Researcher: The target is acyl carrier protein from Curvibacter: MNIEHQVQQILIDKFHVDRALIQPGATLQDLGLDSLSLMEFVFALEDAFTVRIPEERVESARERLTLEELCSIIREHVGQHSAA

The starting antibody Fv is: VH: EVQLVESGPALVKPTQTLTLTCSFSGFSLSTSGSAVSWIRQPPGKALEWLALIFDLGSSDYITYSSSLKTRLTISKDTSKSQVVLTMTNMDPVDTATYYCARMLSYRRAPDPSSGLWGRGTLVTVSS VL: QPVLTQPPSASGTPGQRVTISCSGSSSIIGGNDISWYQQVPGTAPKLLIYGNNKRPSGVPDRFSGSKSATSASLAISGLQSEDEADYYCAALALSYNLRVVFGGGTKLTVL

In silico complex, binder last:
Amino acid sequence: MNIEHQVQQILIDKFHVDRALIQPGATLQDLGLDSLSLMEFVFALEDAFTVRIPEERVESARERLTLEELCSIIREHVGQHSAA
Amino acid sequence: EVQLVESGPALVKPTQTLTLTCSFSGFSLSTSGSAVSWIRQPPGKALEWLALIFDLGSSDYITYSSSLKTRLTISKDTSKSQVVLTMTNMDPVDTATYYCARMLSYRRAPDPSSGLWGRGTLVTVSS
Amino acid sequence: QPVLTQPPSASGTPGQRVTISCSGSSSIIGGNDISWYQQVPGTAPKLLIYGNNKRPSGVPDRFSGSKSATSASLAISGLQSEDEADYYCAALALSYNLRVVFGGGTKLTVL
């Protein structure tokens, strides 16, 4: 199962985002994630994928971060936690 | 309808541990936008945030006021729709009205009932 | 430790426009959404403004919010006697150590 599909399911199941809004170029703001929901979503992804998303990647882009960019960040870090 | 109600002792002696329960309805902590905070207000003084909890799925996210962190514990019981705050080593300066509040989720356009605070519970710390 | 600063008091007469300020660093104000709460004495706080400038349903449109990089403002037009209350700005300080920050509150007196 790819990362993009899992992220989409979390958005639908936990955050009740309309499936029609979920596109790779959609920003977190386009999906209706506010300041609290944005951090809640980021932490939910870290929990689900057992990864640490660098705080500076989230804080600098905030709600302008796209789903595509977020999935890329997750992909980078999933491999790193298993490198030990 | 979203509702939150605080319960706990009205009077606590210095050094005792305070346990407060927030019982809520109209939302679940397991869905997004269901973060709960504890806030206190000493008589005639400003609001002071204490702690926040929300559900991550397999674990919880918890954060505390830095000045009170060593004295505070927050937890939840999703099956009872409750959030519990414990505060150790109470002192007369901790006398305040204690509120639980649902933290606002921007995604859900709130009405006056959706960004609600409980009515608060006065806790007096006195010998 | 993030700080939001409000004037301790403000006043106006019925029908006037009053503005209450909330000052802070660019990271706390510019970087986060600001909310405003009304607290009538003896009651719990009530949300007036969220997302810097949005009103929940049931809040009259004479309440409005705005924000710059280091300041947020609550404006009350057509001031009424029932507007006499304490007003608090608040921010969720977004970091991996989330914190909720309240301003010190402003007591509004309607003369």
């Amino acid at each position: 199962m790819n990362i993009e599909h899992q992220v989409q399911q979390i958005l639908i199941d936990k955050f009740h985002v309309d499936r029609a809004l979920i596109q790779p170029g959609a920003t977190l703001q386009d999906l209706g994630l506010d300041s609290l929901s944005l951090m809640e979503f980021v932490f939910a992804l870290e929990d689900a994928f057992t990864v640490r998303i660098p705080e500076e990647r989230v804080e600098s882009a905030r709600e302008r971060l796209t789903l595509e960019e977020l999935c890329s960040i997750i992909r980078e870090h999933v491999g790193q936690h298993s490198a030990a | 309808e979203v509702q939150l109600v605080e319960s706990g002792p009205a009077l606590v002696k210095p050094t005792q541990t305070l346990t407060l329960t927030c019982s809520f309805s109209g939302f679940s902590l397991s869905t997004s936008g269901s973060a709960v905070s504890w806030i206190r207000q000493p008589p005639g003084k400003a609001l002071e945030w204490l702690a926040l909890i929300f559900d991550l799925g397999s674990s919880d996210y918890i954060t505390y006021s830095s000045s009170l962190k060593t004295r505070l514990t927050i937890s939840k019981d999703t099956s009872k729709s409750q959030v519990v705050l414990t505060m150790t080593n109470m002192d007369p300066v901790d006398t305040a009205t204690y509120y639980c509040a649902r933290m606002l989720s921007y995604r859900r356009a709130p009405d006056p009932s959706s960004g609600l605070w409980g009515r608060g519970t006065l806790v007096t710390v006195s010998s | 430790q993030p700080v939001l600063t409000q004037p301790p008091s403000a006043s106006g007469t019925p029908g006037q426009r009053v503005t209450i300020s909330c000052s802070g660093s660019s990271s706390i104000i510019g970087g986060n959404d600001i909310s405003w709460y009304q607290q009538v004495p003896g009651t719990a706080p009530k949300l007036l403004i969220y997302g810097n400038n949005k009103r929940p349903s049931g809040v009259p449109d004479r309440f409005s919010g705005s924000k710059s990089a280091t300041s947020a403002s609550l404006a009350i037009s057509g001031l009424q006697s029932e507007d006499e209350a304490d007003y608090y700005c608040a921010a969720l300080a977004l970091s991996y150590n989330l914190r909720v920050v309240f301003g010190g509150g402003t007591k509004l007196t309607v003369l």

Modeller: Every structure and binding outcome discussed here is computed rather than measured.

Researcher: The first round is heavy Ser34Val, numbering sequentially along each chain. This CDR-H1 serine has no stable contact with the target. Is the variant worth pursuing for binding?

Modeller: Yes, it is predicted to bind better, and it becomes the parent sequence. Valine makes no stable contact either, but heavy Leu56 now rests against target Glu40, and heavy Arg107 and Arg108 hydrogen-bond to the backbones of target Gly32 and Lys14, respectively. The branched, nonpolar side chain may help indirectly by settling the surrounding loops.

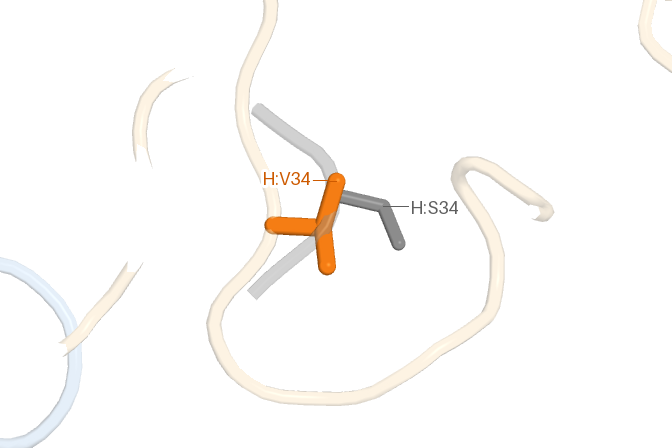
Heavy Ser34Val, with the old binder overlaid on the new pose, the old side chain gray and the new one orange; target residues, blue in close-ups, are too distant to appear. Each close-up shows one of several predicted models, with close polar atoms joined by dashes; only those that persist from model to model count as bonds in the text.

Researcher: Heavy Arg107, in CDR-H3, lies against target Gly32 and bonds to its backbone. Relative to the parent sequence, is Arg107Gly a tighter or a looser binder?

Modeller: Neither; predicted affinity is about the same, so arginine stays. Glycine only grazes target Gly32 and Asp34, and heavy Arg108 loses its bond to target Lys14. Those lost interactions apparently contribute little.

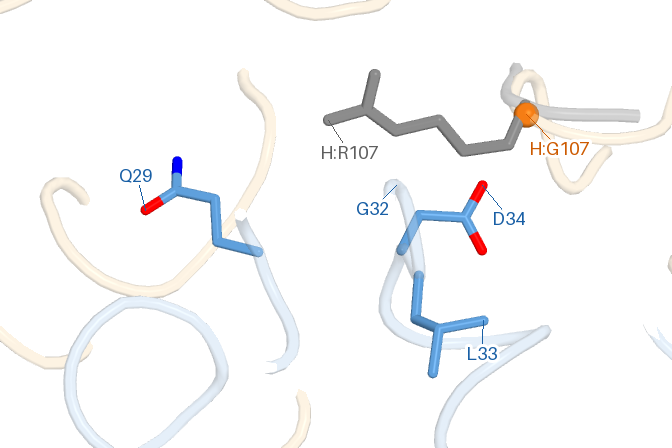
Heavy Arg107Gly with target Gln29, Gly32, Leu33 and Asp34.

Researcher: Heavy Ser105, also in CDR-H3, hydrogen-bonds to target Asp34 and Ser37 and sits against target Leu36. In your view, is Ser105Asn a gain or a loss?

Modeller: Seemingly a large loss in predicted binding, and it is discarded. The variant has no reliable pose from which to read contacts. Serine's small hydroxyl may fit a tight polar site that cannot accept a longer amide.

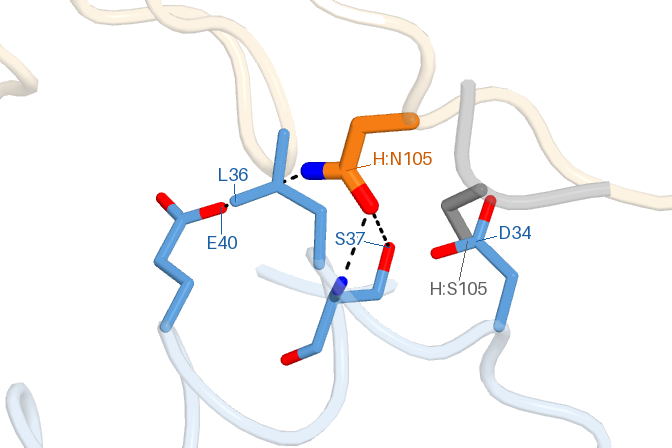
Heavy Ser105Asn with target Asp34, Leu36, Ser37 and Glu40.

Researcher: Heavy Phe54, in CDR-H2, contacts target Leu36, Met39 and Glu40. True or false: Phe54Trp is predicted to bind less tightly than the parent sequence.

Modeller: True, far less tightly in the prediction, so it is dropped. Its placement on the target is too uncertain to describe. The larger indole ring plausibly lacks room against this helix.

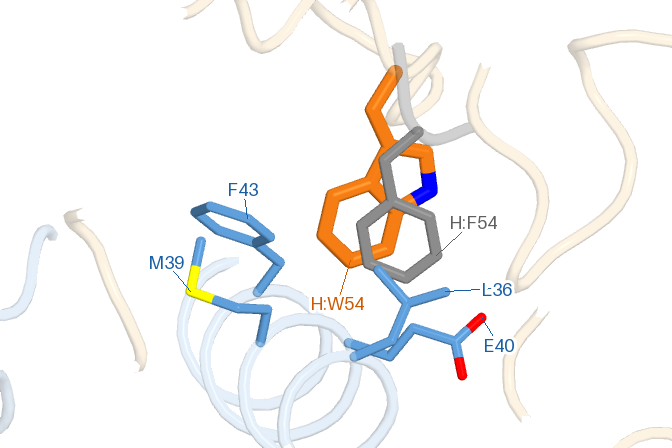
Heavy Phe54Trp with target Leu36, Met39, Glu40 and Phe43.

Researcher: Light Asn97, in CDR-L3, has no lasting contact with the target. Is Asn97Gly worth pursuing?

Modeller: Yes, modelled binding improves, and the substitution joins the parent sequence. The backbones of light Gly97 and Tyr96 now hydrogen-bond to target Glu59. Heavy Tyr61 gains packing and a hydrogen bond with target Glu55, while light Leu94 loses contact with target Leu38. Glycine's flexibility probably lets the loop turn its backbone amides toward the carboxylate.

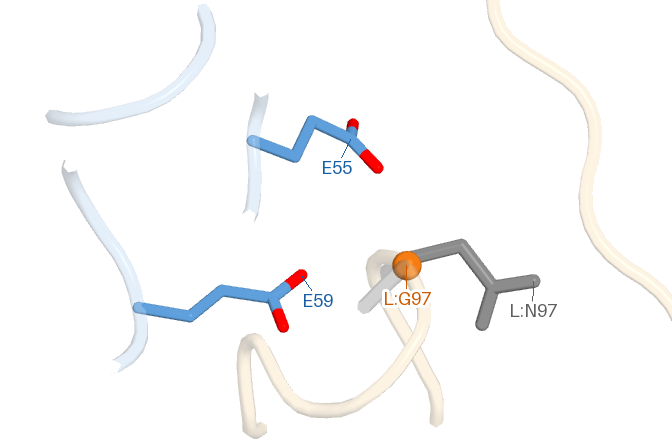
Light Asn97Gly with target Glu55 and Glu59.

Researcher: Light Ser26, in CDR-L1, just brushes target Glu63. Does Ser26Thr make a tighter or a looser binder than the parent sequence?

Modeller: Neither; computed affinity roughly matches, and serine is kept. Threonine has no persistent target contact, suggesting this position is too peripheral for an added methyl group to matter.

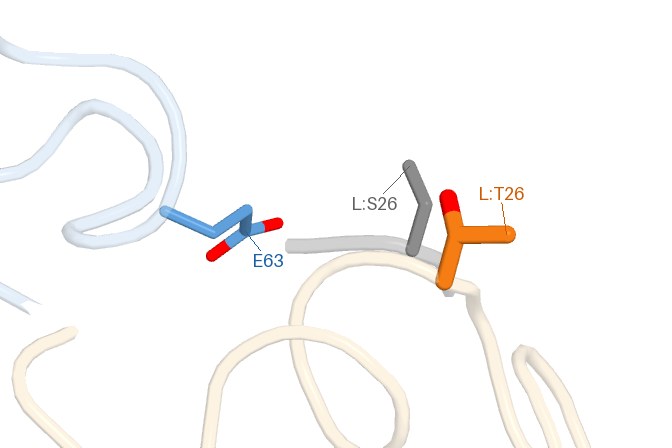
Light Ser26Thr with target Glu63.

Researcher: Heavy Met103, in CDR-H3, makes only glancing contact with target Leu36. Would you call Met103Phe a gain or a loss?

Modeller: Seemingly a wash in the predictions, so methionine remains. Phenylalanine also scarcely reaches target Leu36. Exchanging a flexible hydrophobic chain for a ring appears to add no useful packing.

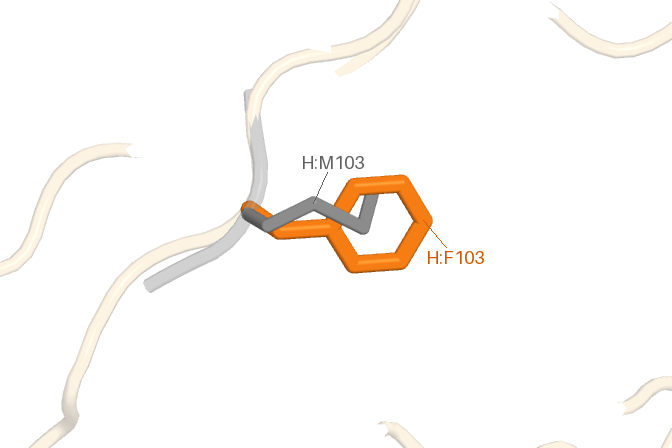
Heavy Met103Phe, with no target residue near enough to draw.

Researcher: Heavy Phe54Leu replaces the CDR-H2 ring that meets target Leu36, Met39 and Glu40. True or false: this variant is predicted to bind less tightly than the parent sequence.

Modeller: False; it is expected to bind more tightly and is carried forward. Leucine retains only the packing against target Glu40, while light Leu98 gains contact with target Leu36. Given tryptophan's result, a smaller nonpolar side chain may let the target helix seat better across both chains.

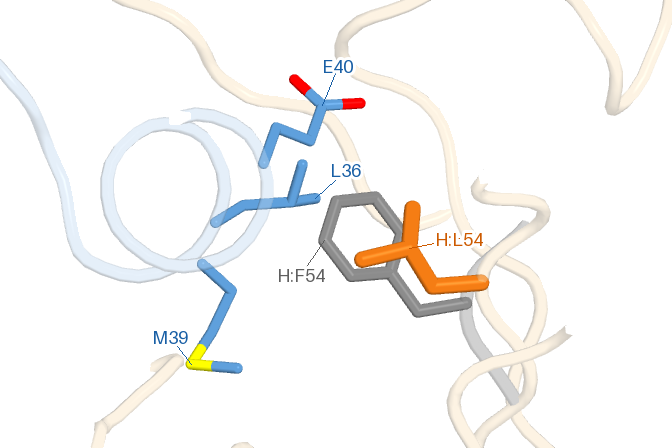
Heavy Phe54Leu with target Leu36, Met39 and Glu40.

Researcher: Light Leu92, in CDR-L3, rests against target Leu36 and hydrogen-bonds through its backbone to target Ser35. Is Leu92Phe worth pursuing?

Modeller: No, predicted binding is far worse, so leucine stays. The backbone bond survives, but phenylalanine loses the packing against target Leu36. Heavy Leu54 now reaches that residue, while light Leu94 parts from target Met39. The rigid ring probably disrupts a hydrophobic patch that leucine's shape suits.

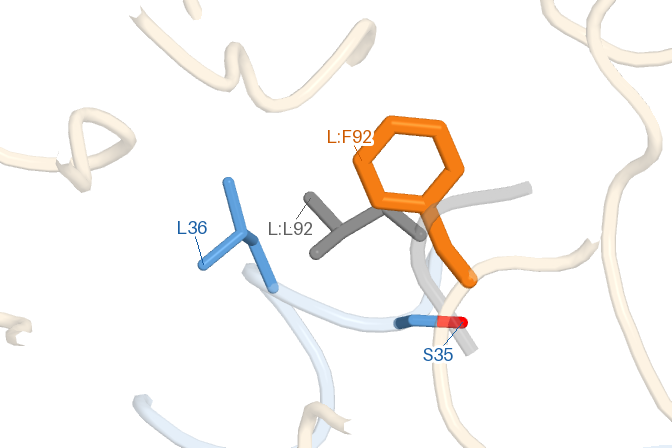
Light Leu92Phe with target Ser35 and Leu36.

Researcher: In the current parent sequence, heavy Arg107 lies along target Gly32 and Asp34. Is the Arg107Ser variant tighter or looser?

Modeller: Neither; modelled affinity is about level, and the substitution is left out. Serine hydrogen-bonds to the backbone of target Gly32. As with glycine, the long, charged side chain seems dispensable beside this target loop.

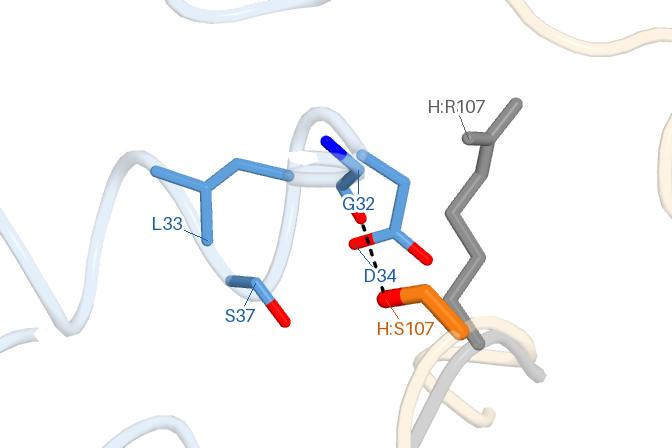
Heavy Arg107Ser with target Gly32, Leu33, Asp34 and Ser37.

Researcher: Light Ala93, in CDR-L3, only skims target Ser35. Do you see Ala93Thr as a gain or a loss?

Modeller: A predicted loss, so alanine is retained. Threonine still only skims target Ser35. Heavy Tyr106 gains packing with target Asp34, as does light Leu94 with target Ser35, and light Asp33 forms a salt bridge with target Arg62. However, light Gly97 loses its backbone bond to target Glu59. The branched side chain may shift CDR-L3 at a cost the additions cannot repay.

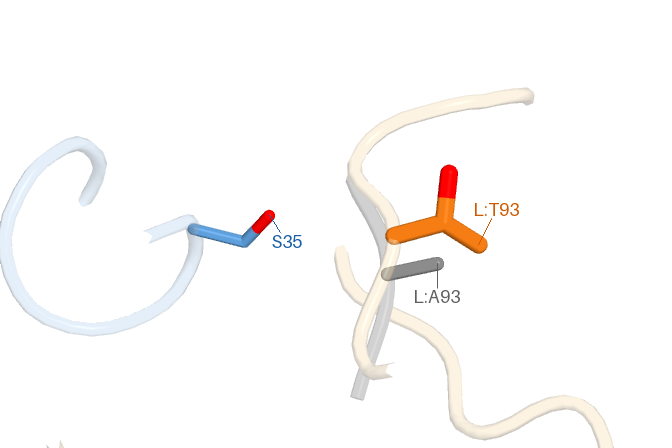
Light Ala93Thr with target Ser35.

Researcher: Heavy Arg107Glu reverses the charge of the side chain resting against target Gly32 and Asp34. True or false: it is predicted to bind less tightly than the parent sequence.

Modeller: False; computed binding is roughly equal, and the parent sequence stands. Glutamate lightly brushes target Gly32, Leu33 and Asp34, and heavy Arg108 gains contact with target Ser37. Even near an aspartate, charge seems unimportant here, perhaps because the side chain can face solvent.

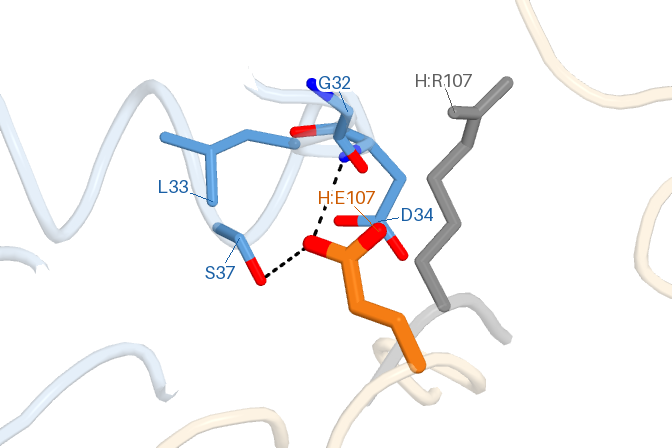
Heavy Arg107Glu with target Gly32, Leu33, Asp34 and Ser37.

Researcher: Heavy Arg107His puts a ring in place of the same arginine against target Gly32 and Asp34. Is it worth pursuing?

Modeller: Not for binding, which is predicted to be essentially unchanged, so arginine stays. Histidine makes only marginal contact with those target residues, consistent with a position that bears little of the interface.

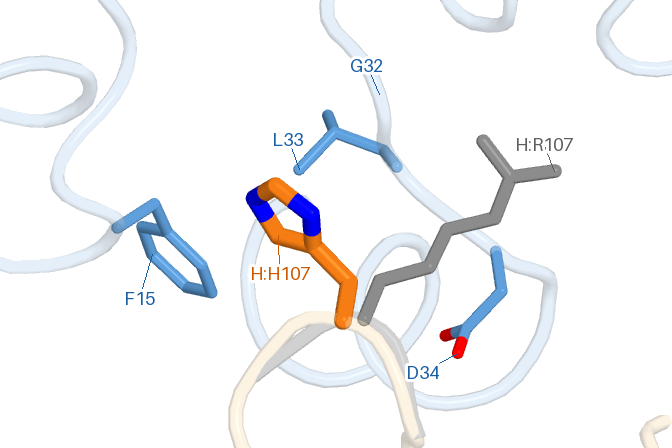
Heavy Arg107His with target Phe15, Gly32, Leu33 and Asp34.

Researcher: Heavy Leu54, in CDR-H2, leans against target Glu40. Relative to the parent sequence, is Leu54Lys tighter or looser?

Modeller: Looser, by prediction, and it is set aside. Lysine keeps that packing and adds a salt bridge to target Glu40, which also gains a hydrogen bond from heavy Ser32. Heavy Tyr106 settles against target Asp34, and light Asp33 pairs with target Arg62. But heavy Leu56 loses its packing with target Glu40, as does light Leu98 with target Met39. Lost packing and the cost of partly burying a charge may outweigh the new polar interactions.

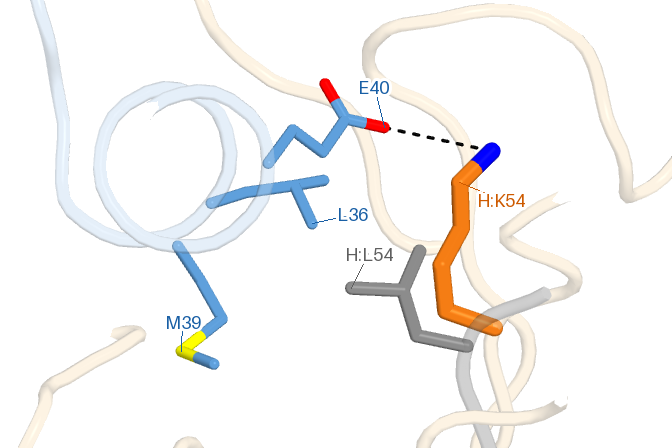
Heavy Leu54Lys with target Leu36, Met39 and Glu40.

Researcher: Light Ser95, in CDR-L3, scarcely meets target Glu59. Is Ser95Tyr a gain or a loss, in your view?

Modeller: Seemingly neither in the predictions, so serine remains. Tyrosine makes similarly faint contact, although light Leu94 gains packing against target Ser35. The ring probably points away from the interface.

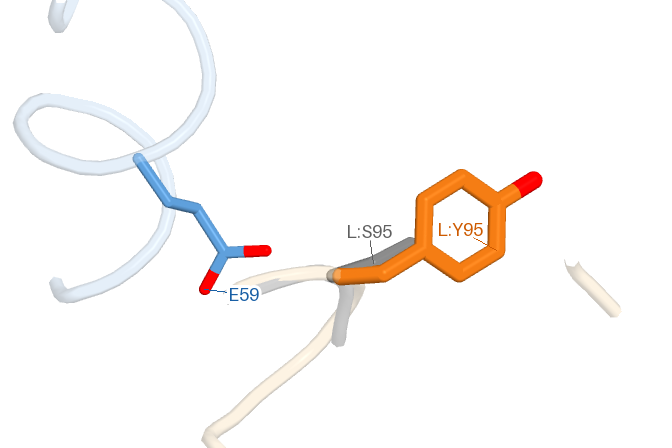
Light Ser95Tyr with target Glu59.

Researcher: Light Gly97, in CDR-L3, hydrogen-bonds through its backbone to target Glu59. True or false: Gly97Ser is predicted to bind less tightly than the parent sequence.

Modeller: True, modelled binding weakens, and glycine is kept. Serine holds no stable target contact, and light Leu98 comes away from target Met39. Neither serine nor asparagine supports the backbone bond, suggesting that the loop needs a conformation most accessible to glycine.

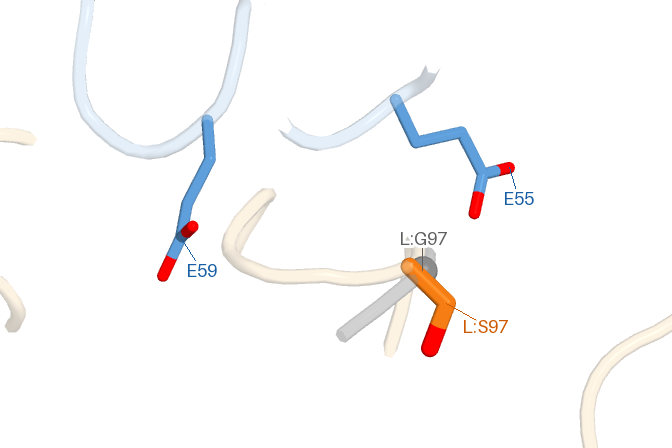
Light Gly97Ser with target Glu55 and Glu59.

Researcher: Heavy Gly33, in CDR-H1, makes a backbone hydrogen bond to target Glu40. Is Gly33Tyr worth pursuing?

Modeller: No, it is expected to bind far worse and is rejected. Tyrosine keeps that bond, lies against target Phe15 and hydrogen-bonds to the backbone of target Lys14. Yet heavy Ser105 loses its hydrogen bond to target Ser37. The added bulk may strain CDR-H1 or displace that sensitive serine.

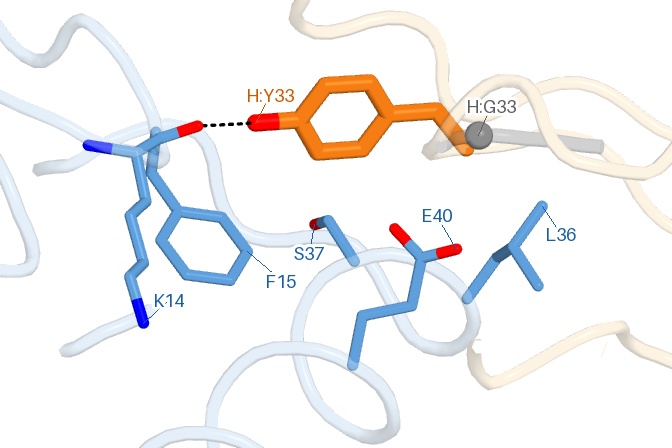
Heavy Gly33Tyr with target Lys14, Phe15, Leu36, Ser37 and Glu40.

Researcher: Which design comes out best overall?

Modeller: The one carrying heavy Ser34Val, heavy Phe54Leu and light Asn97Gly: VH: EVQLVESGPALVKPTQTLTLTCSFSGFSLSTSGVAVSWIRQPPGKALEWLALILDLGSSDYITYSSSLKTRLTISKDTSKSQVVLTMTNMDPVDTATYYCARMLSYRRAPDPSSGLWGRGTLVTVSS VL: QPVLTQPPSASGTPGQRVTISCSGSSSIIGGNDISWYQQVPGTAPKLLIYGNNKRPSGVPDRFSGSKSATSASLAISGLQSEDEADYYCAALALSYGLRVVFGGGTKLTVL

It is predicted to bind far better than the starting antibody, with moderate confidence in the modelled interface.

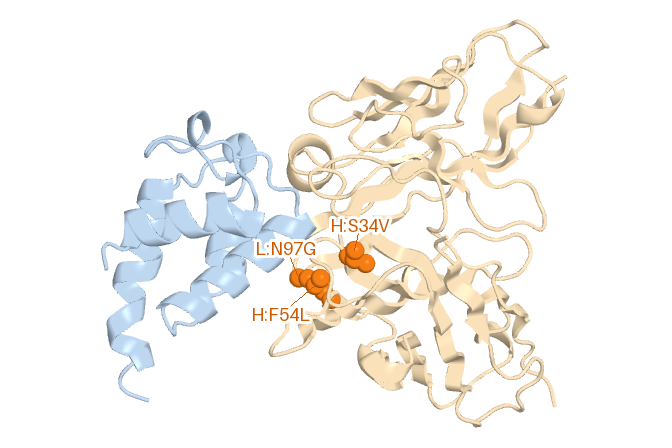
The whole final complex, with the target pale blue, the binder pale orange and the side chains that differ from the start as orange spheres.

Researcher: What does this target want from a binder?

Modeller: The predictions favor medium-sized aliphatic side chains along the target helix from Ser35 to Phe43. Light Leu92, Leu94 and Leu98 together cover target Leu36, Leu38 and Met39, while heavy Leu54 and Leu56 cover target Glu40 and Phe43. Valine at heavy 34 appears to help indirectly.

They also favor small residues where hydrogen bonds form at close range: heavy Ser105 for target Asp34 and Ser37, heavy Gly33 for target Glu40, and light Gly97 for target Glu59. Heavy Tyr61 bonds to target Glu55 and heavy Arg108 forms a salt bridge with target Glu40, though no substitution tests either directly. Heavy 103 and 107 and light 26 and 95 tolerate the replacements tried without predicted benefit.

The predictions argue against extra bulk at heavy 33 and 105 or light 92, 93 and 97, and against aromatic rings or lysine at heavy 54. Although the target is acidic, they favor preserving the leucine packing and existing hydrogen bonds over adding salt bridges at their expense.